# Substitutions in a minibinder against SH3 domain-binding glutamic acid-rich-like protein

The starting design is a helical minibinder of 91 residues that sets its first and fourth helices against the target, SH3 domain-binding glutamic acid-rich-like protein. All structures and binding effects described here are computed rather than measured.

Target sequence: MVIRVFVASSSGSVAIKKRQQDVVRFLEANRIEFEEVDITMSEEKRQWMYKNIPEDRQPAQGNPLPPQIFSDDRYCGDYEGFFESKESNTVFSFLGLKPNLASKES

Starting binder sequence: SLKEIEALIKLLAKAIFDALFLGEEDAEEAIEEAERVIYAMRGFGSPNVKRLRKLVKELKRPGLSKKERDEILRRMGIAAEKLLKEVRAMQ

The predicted pose of the binder on its target:
């Protein structure tokens, strides 16, 4: 099982850059193995991302914005879902991982 | 140089991403940037540069819907990716 974070390595959006950094830095700090999938240059990777987000979780208009988080092929959620899982101490459940011993306080 | 062309391709990819994913005002700016970047590559002899030049002309036509614009941008992304692979293979 591998956590995949779909990111744009280059964008004019400060918000997208910051959100991507928040996710990546959290995973690194918690020593969670993950792979960054850069969609800036790859239509194939963009199409995979679009196809593998469940239809009922797609945005009502526009394209789904990075970061988008998967466990293998299973969609975990976007930045909003990730942020909410941090606020509720459920990030490992959000990612489909075994609970971290440090998180048992929640 | 090939390094300069690769840098331009990366700028193009950023512009395509911004045009697809950001709001309308930012998308208009990104499309102008894409046009400038593609023009800067005009001397590089590649079918992918020729394809990009044709696509950006189509992108600049008046009256395009968002769906039409996004389809052209996706085709530009494919051509840019092919161009990057081509340039990297030469190095």
């Amino acid at each position: 099982m591998v956590i995949r974070v779909f990111v744009a390595s280059s964008s004019g959006s400060v918000a997208i850059k910051k959100r991507q950094q928040d996710v990546v830095r959290f995973l690194e700090a918690n020593r969670i193995e993950f792979e960054e999938v850069d969609i800036t240059m790859s239509e194939e990777k963009r199409q995979w991302m679009y196809k593998n987000i469940p239809e009922d979780r797609q945005p009502a208009q526009g394209n789904p914005l990075p970061p988008q988080i998967f466990s293998d092929d299973r969609y975990c959620g976007d930045y909003e879902g990730f942020f909410e899982s941090k606020e509720s101490n459920t990030v490992f459940s959000f990612l489909g991982l075994k609970p971290n011993l440090a998180s048992k306080e929640s | 140089s090939l390094k300069e062309i690769e840098a331009l391709i990366k700028l193009l990819a950023k512009a395509i991403f911004d045009a697809l994913f950001l709001g309308e005002e930012d998308a208009e700016e990104a499309i102008e940037e894409a046009e400038r970047v593609i023009y800067a590559m005009r001397g590089f002899g590649s079918p992918n540069v020729k394809r990009l030049r044709k696509l950006v002309k189509e992108l600049k036509r008046p009256g395009l819907s968002k769906k039409e614009r996004d389809e052209i941008l996706r085709r530009m992304g494919i051509a840019a990716e092919k161009l990057l692979k081509e340039v990297r293979a030469m190095q």

Helix 1 supplies most of the interface. Binder F17 rests against target A8, S11, I16, I39 and P66, and binder F21 against target R46, Y50, N63, L65 and P66. Binder D18 hydrogen-bonds to target S11 and G12, while the backbone of binder L20 hydrogen-bonds to target N63. Binder A13, K14 and the loop residue L22 add further packing. From helix 4, binder R74, I78, E81 and L84 cover the target stretch from M41 to E43.

## K14->L

The predicted effect of K14->L on binding is negative. The binder's lysine lies against target S10 and S11, and with leucine there is no reliable bound structure. A branched hydrocarbon may be a poor partner for this polar loop. The starting design stays.

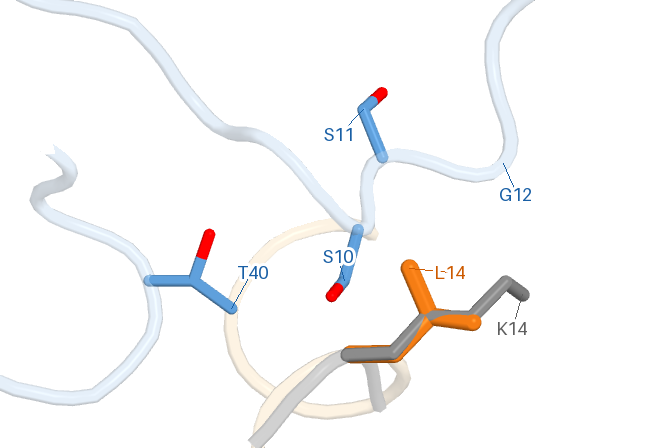
K14->L is shown with the old side chain in gray, the new one in orange, and target S10, S11, G12 and T40 in blue. Only one of the repeated predictions is pictured each time, with dashes for its possible hydrogen bonds; a bond that most other predictions lack is treated as absent in the text.

## M76->I

Swap in M76->I and the binder is predicted to bind about as well as the starting design. Neither side chain at this helix 4 position makes lasting contact with the target, which probably explains why exchanging one hydrophobic residue for another matters little. Methionine is kept.

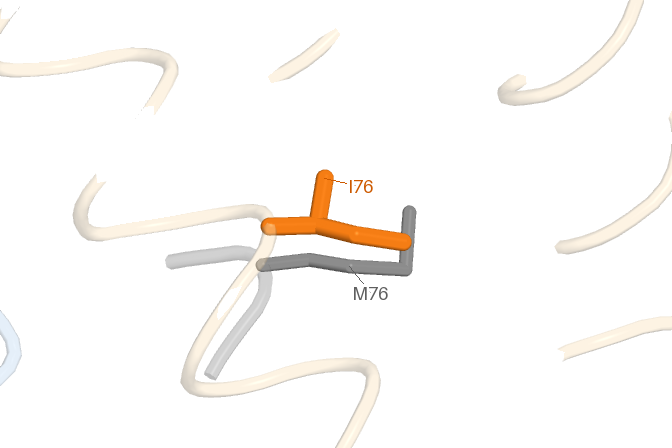
M76->I is shown with no target residue near enough to draw.

## F21->H and G77->E

The bottom line on F21->H with G77->E is poorer predicted binding. Histidine offers a smaller, more polar ring to target L65 and P66, while glutamate adds bulk where glycine only grazes target R46. The variant has no dependable placement, and either substitution could be responsible. Neither is kept.

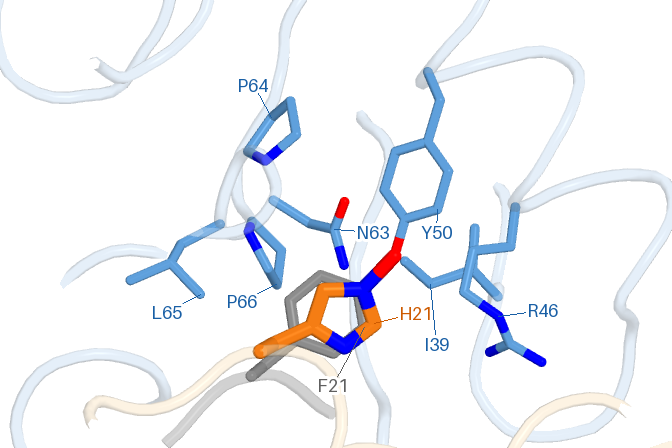
F21->H is shown among target residues including R46, Y50, N63, L65 and P66.

## I9->W and K14->Q

Computationally, the binder carrying I9->W and K14->Q binds less favorably than the starting design. Binder I9, in helix 1, only brushes target M41, and tryptophan may be hard to fit there. Glutamine removes the charge beside target S10 and S11. With the bound geometry uncertain and the two effects inseparable, the cause remains open.

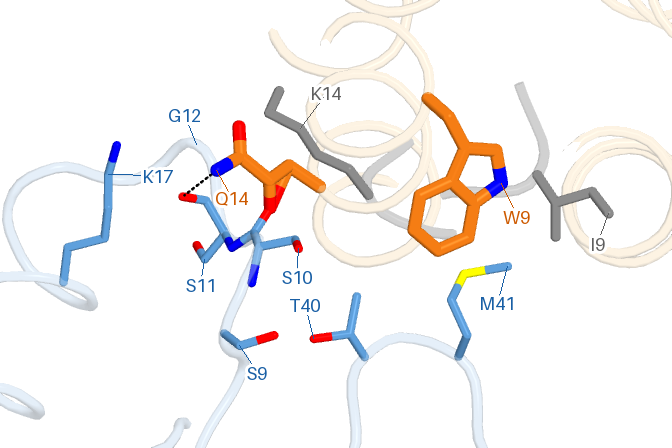
I9->W and K14->Q are shown near target S10, S11, T40 and M41.

## A13->S and G77->Q

If you make A13->S and G77->Q in this binder, predicted binding goes down. Binder A13 touches target M41, whose greasy side chain may suit a hydroxyl less well, and glutamine needs room that glycine does not. No trustworthy complex emerges to distinguish these explanations, and the pair is dropped.

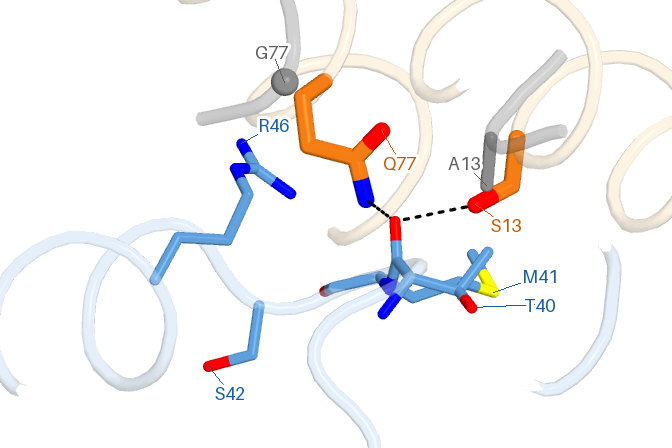
A13->S and G77->Q are shown with target T40, M41, S42 and R46.

## D18->Y

The computed effect of D18->Y on binding is negative. Aspartate nestles against target S11 and hydrogen-bonds both to it and to the backbone of target G12. Tyrosine probably cannot reproduce the geometry of that short carboxylate, and the variant finds no well-defined position on the target.

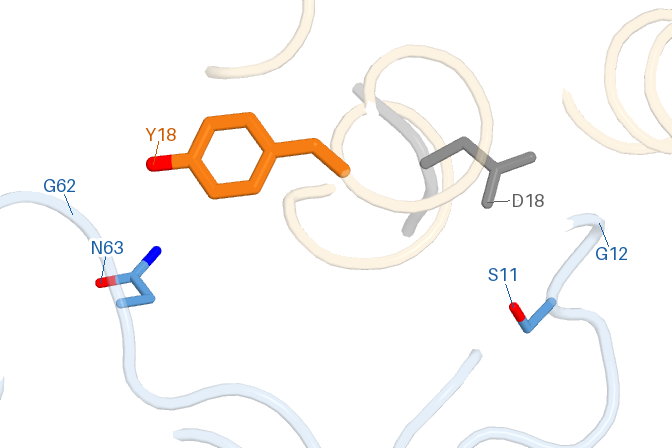
D18->Y is shown with target S11, G12, G62 and N63.

## K14->H

Swap in K14->H and the design ends up a weaker predicted binder, with its position on the target unresolved. Histidine could in principle hydrogen-bond to target S10 or S11, but it is shorter than lysine, more rigid and mostly uncharged. Polarity alone appears insufficient here.

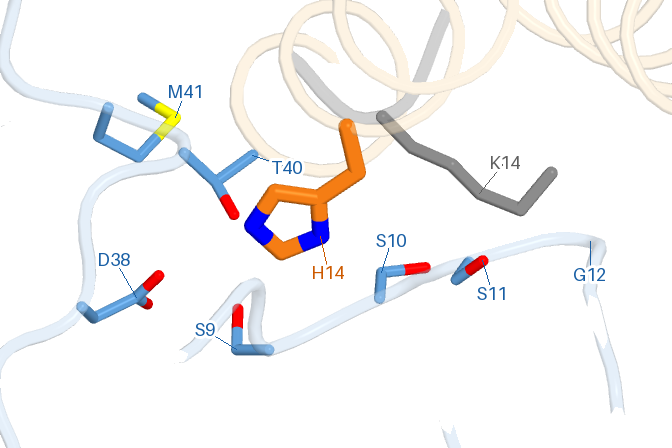
K14->H is shown near target residues including S10, S11, D38 and T40.

## A13->L and F21->E

For A13->L with F21->E, the bottom line is poorer modelled binding. Leucine enlarges the side chain facing target M41, while glutamate removes the aromatic ring beside target L65 and P66. Putting a charge against that nonpolar surface is plausibly costly, even with target R46 nearby, but the complex is too uncertain to assign blame.

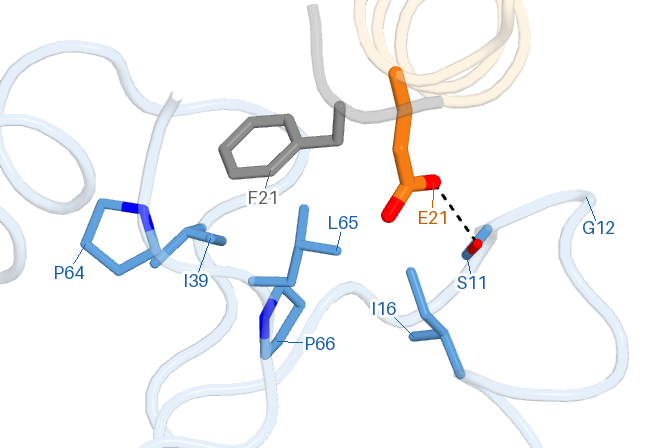
F21->E is shown with target residues including I16, I39, P64, L65 and P66.

## K14->N

In the calculations, the binder carrying K14->N compares unfavorably with the starting design, which remains the best design so far. Lysine's contacts with target S10 and S11 give way to an ill-defined complex. Together with the leucine and histidine variants, this suggests that length, positive charge or both matter here.

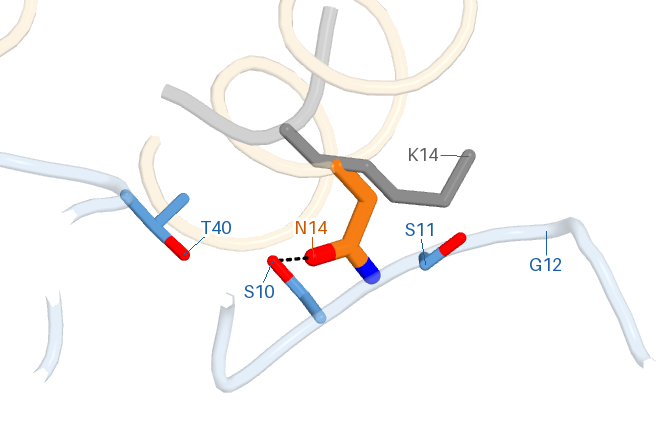
K14->N is shown beside target S10, S11, G12 and T40.

## F21->Y

If you make F21->Y, predicted binding goes up sharply. The ring keeps its contacts with target R46, N63 and L65, gives up target Y50 and P66, and gains target P64. Tyrosine preserves the aromatic surface and adds a polar tip, which may suit this partly polar site. No new hydrogen bond is seen, so the contacts only partly explain the gain. This variant becomes the best design so far.

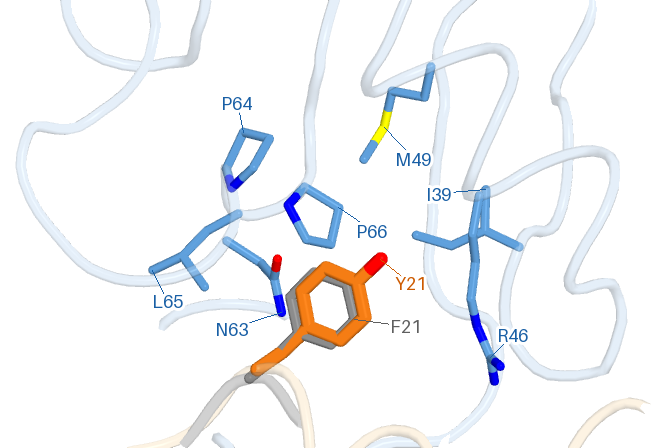
F21->Y is shown among target residues including R46, M49, N63, P64 and L65.

## I9->L

The predicted effect of I9->L on the Y21 design is strongly negative, and the variant cannot be placed with confidence. Isoleucine's marginal contact with target M41 does not explain so large a loss. Since the two side chains differ only in branching, the substitution may disturb the binder's own packing. I9 stays.

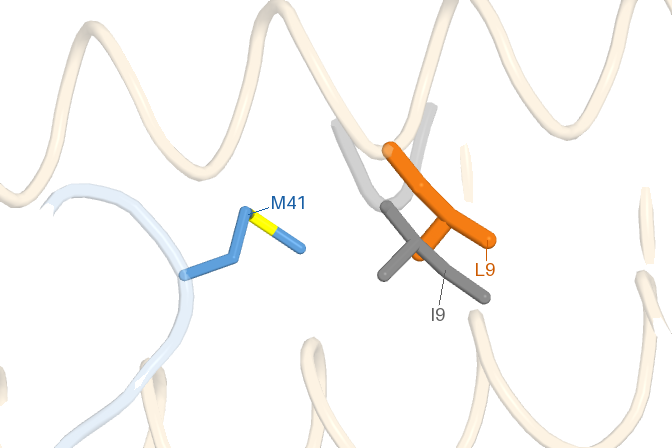
I9->L is shown with target M41.

## K14->N and E81->Y

Swap in K14->N and E81->Y and the binder is expected to be much weaker than the best design so far. Asparagine shortens the side chain at target S10 and S11, while tyrosine replaces a glutamate that now lies against target M41. No clear binding mode remains. K14->N is unfavorable alone in the starting design, so E81->Y cannot be judged separately.

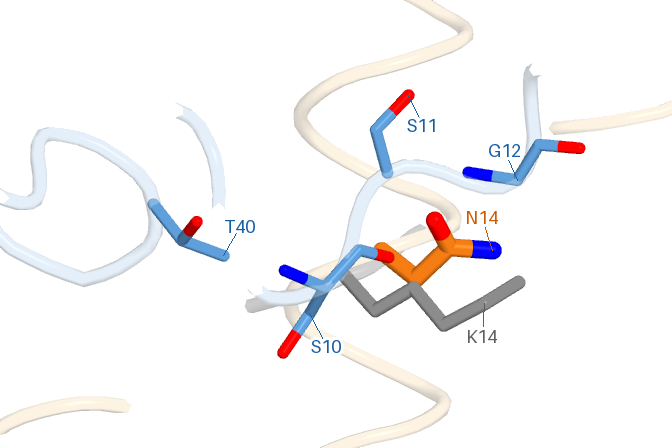
K14->N is shown near target S10, S11, G12 and T40.

## G77->N

The bottom line on G77->N is poorer predicted binding. In the best design so far, this glycine has no persistent target contact, whereas asparagine skims target T40, M41, S42, E43 and R46. These glancing contacts may crowd the interface without adding firm packing or a hydrogen bond. Glycine is retained.

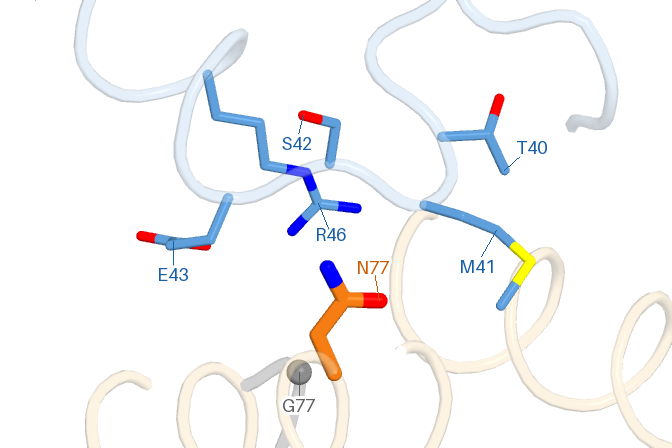
G77->N is shown facing target T40, M41, S42, E43 and R46.

## L22->E and R74->L

Computationally, the binder carrying L22->E and R74->L binds far less favorably than the best design so far and lacks a convincing bound arrangement. Binder L22 normally touches target S13, and binder R74 touches target E43. Losing leucine's packing could hurt, as could removing a positive charge beside the target's glutamate. Both substitutions are discarded.

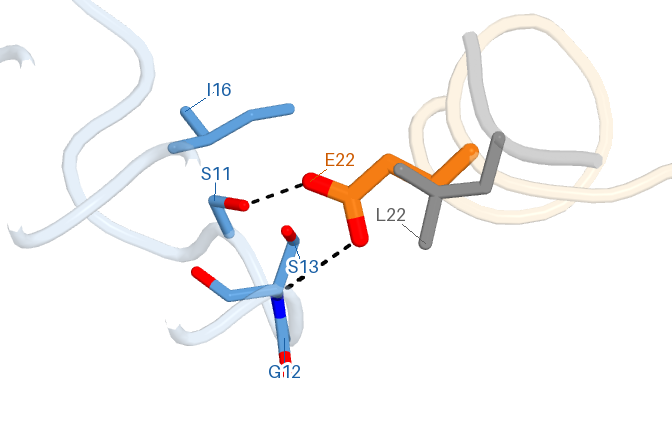
L22->E is shown with target S11, G12, S13 and I16.

## K14->E

If you make K14->E, predicted binding goes down steeply. Glutamate still lies against target S10 and S11, but binder Y21 loses its contact with target P64. Reversing the charge may shift how helix 1 sits. Keeping the same local neighbors is evidently no guarantee of an equivalent interface, and the substitution is rejected.

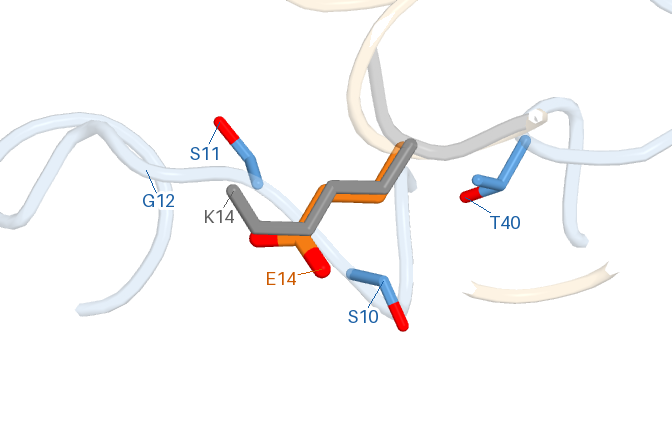
K14->E is shown beside target S10, S11, G12 and T40.

## Y21->F and P47->E

The modelled effect of Y21->F with P47->E on binding is strongly negative. Phenylalanine returns to its original contacts, regaining target Y50 and P66 and losing target P64. Binder position 47, in helix 3, has no lasting target contact with either residue. Undoing the tyrosine substitution is the likelier cause, although P47->E could affect the fold. Neither is carried forward.

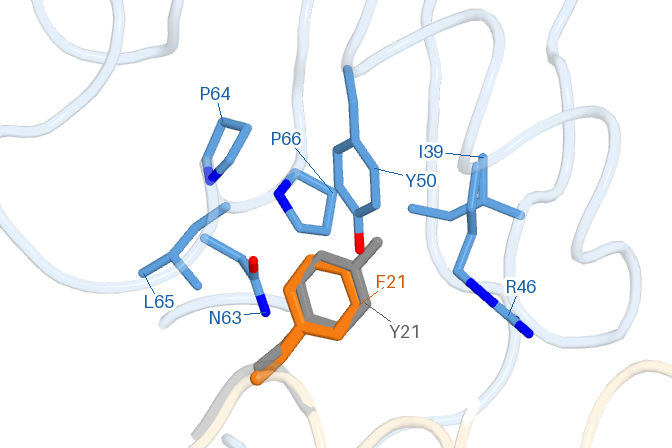
Y21->F is shown among target residues including R46, Y50, P64, L65 and P66.

## A13->F and K14->R

Swap in A13->F and K14->R and the design ends up a much stronger predicted binder. Phenylalanine reaches target T40 as well as M41, plausibly burying more surface than alanine. Arginine keeps a long, positive side chain against target S10 and S11, although it approaches the like charge of target K17. Elsewhere, binder E81 gains a hydrogen bond to the backbone of target E43. Neither substitution is tested alone, so the credit belongs to the pair, and both join Y21 in the best design so far.

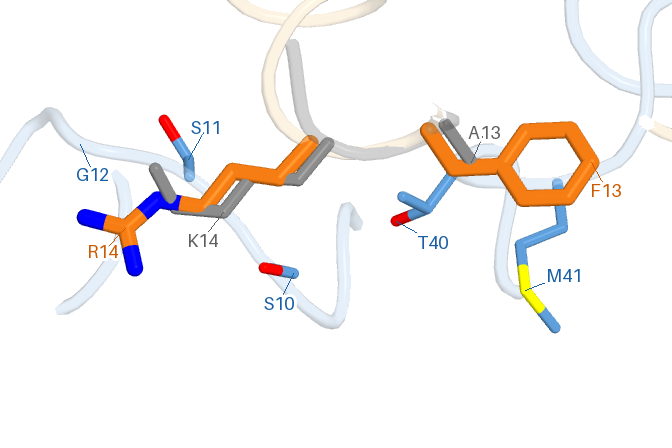
A13->F and K14->R are shown with target S10, S11, G12, T40 and M41.

## D18->L and I78->E

For D18->L with I78->E, the bottom line is much poorer predicted binding, with no reliable complex. Leucine cannot make aspartate's hydrogen bonds to target S11 and G12, and glutamate brings a negative charge to a position that touches target E43. Either could account for the loss, and neither is adopted.

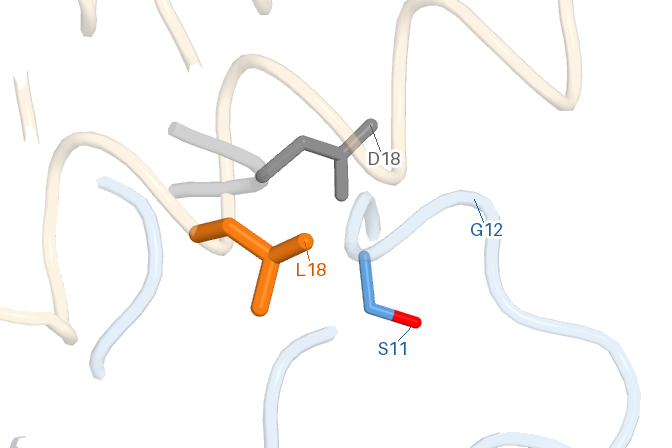
D18->L is shown with target S11 and G12.

## The final design

The best design overall carries A13->F, K14->R and F21->Y. It is predicted to bind far better than the starting design, and its interface is modelled with confidence.

Final binder sequence: SLKEIEALIKLLFRAIFDALYLGEEDAEEAIEEAERVIYAMRGFGSPNVKRLRKLVKELKRPGLSKKERDEILRRMGIAAEKLLKEVRAMQ

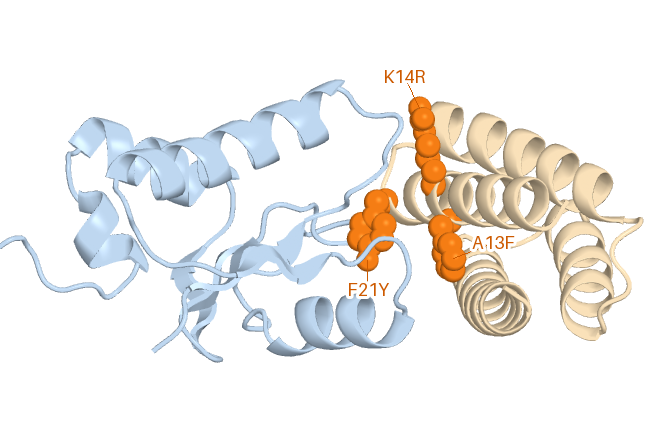
The whole final complex is shown with the target in pale blue, the binder in pale orange, and side chains that differ from the start as orange spheres.

## What this target wants from a binder

The predictions favor an aromatic face on helix 1: binder F13 against target T40 and M41, binder F17 against the patch around target I16, I39 and P66, and binder Y21 against target R46 and N63 to L65. Tyrosine's advantage over phenylalanine at position 21 is shown directly, whereas F13 is supported only together with R14, and F17 only by its contacts.

Beside the target's serine-rich loop, the predictions favor a long, positive side chain at binder position 14 and a hydrogen-bonding aspartate at 18. Binder L20 and L22 complete this part of the interface. On helix 4, binder R74 forms a salt bridge with target E43, I78 rests against that residue, and E81 hydrogen-bonds to its backbone.

The computed results argue against neutral or acidic replacements at binder position 14, tyrosine at 18, leucine at 9 and asparagine at 77. Less directly, the paired substitutions caution against histidine or glutamate at 21, glutamate at 22 or 78, leucine at 18, and removing the positive charge at 74.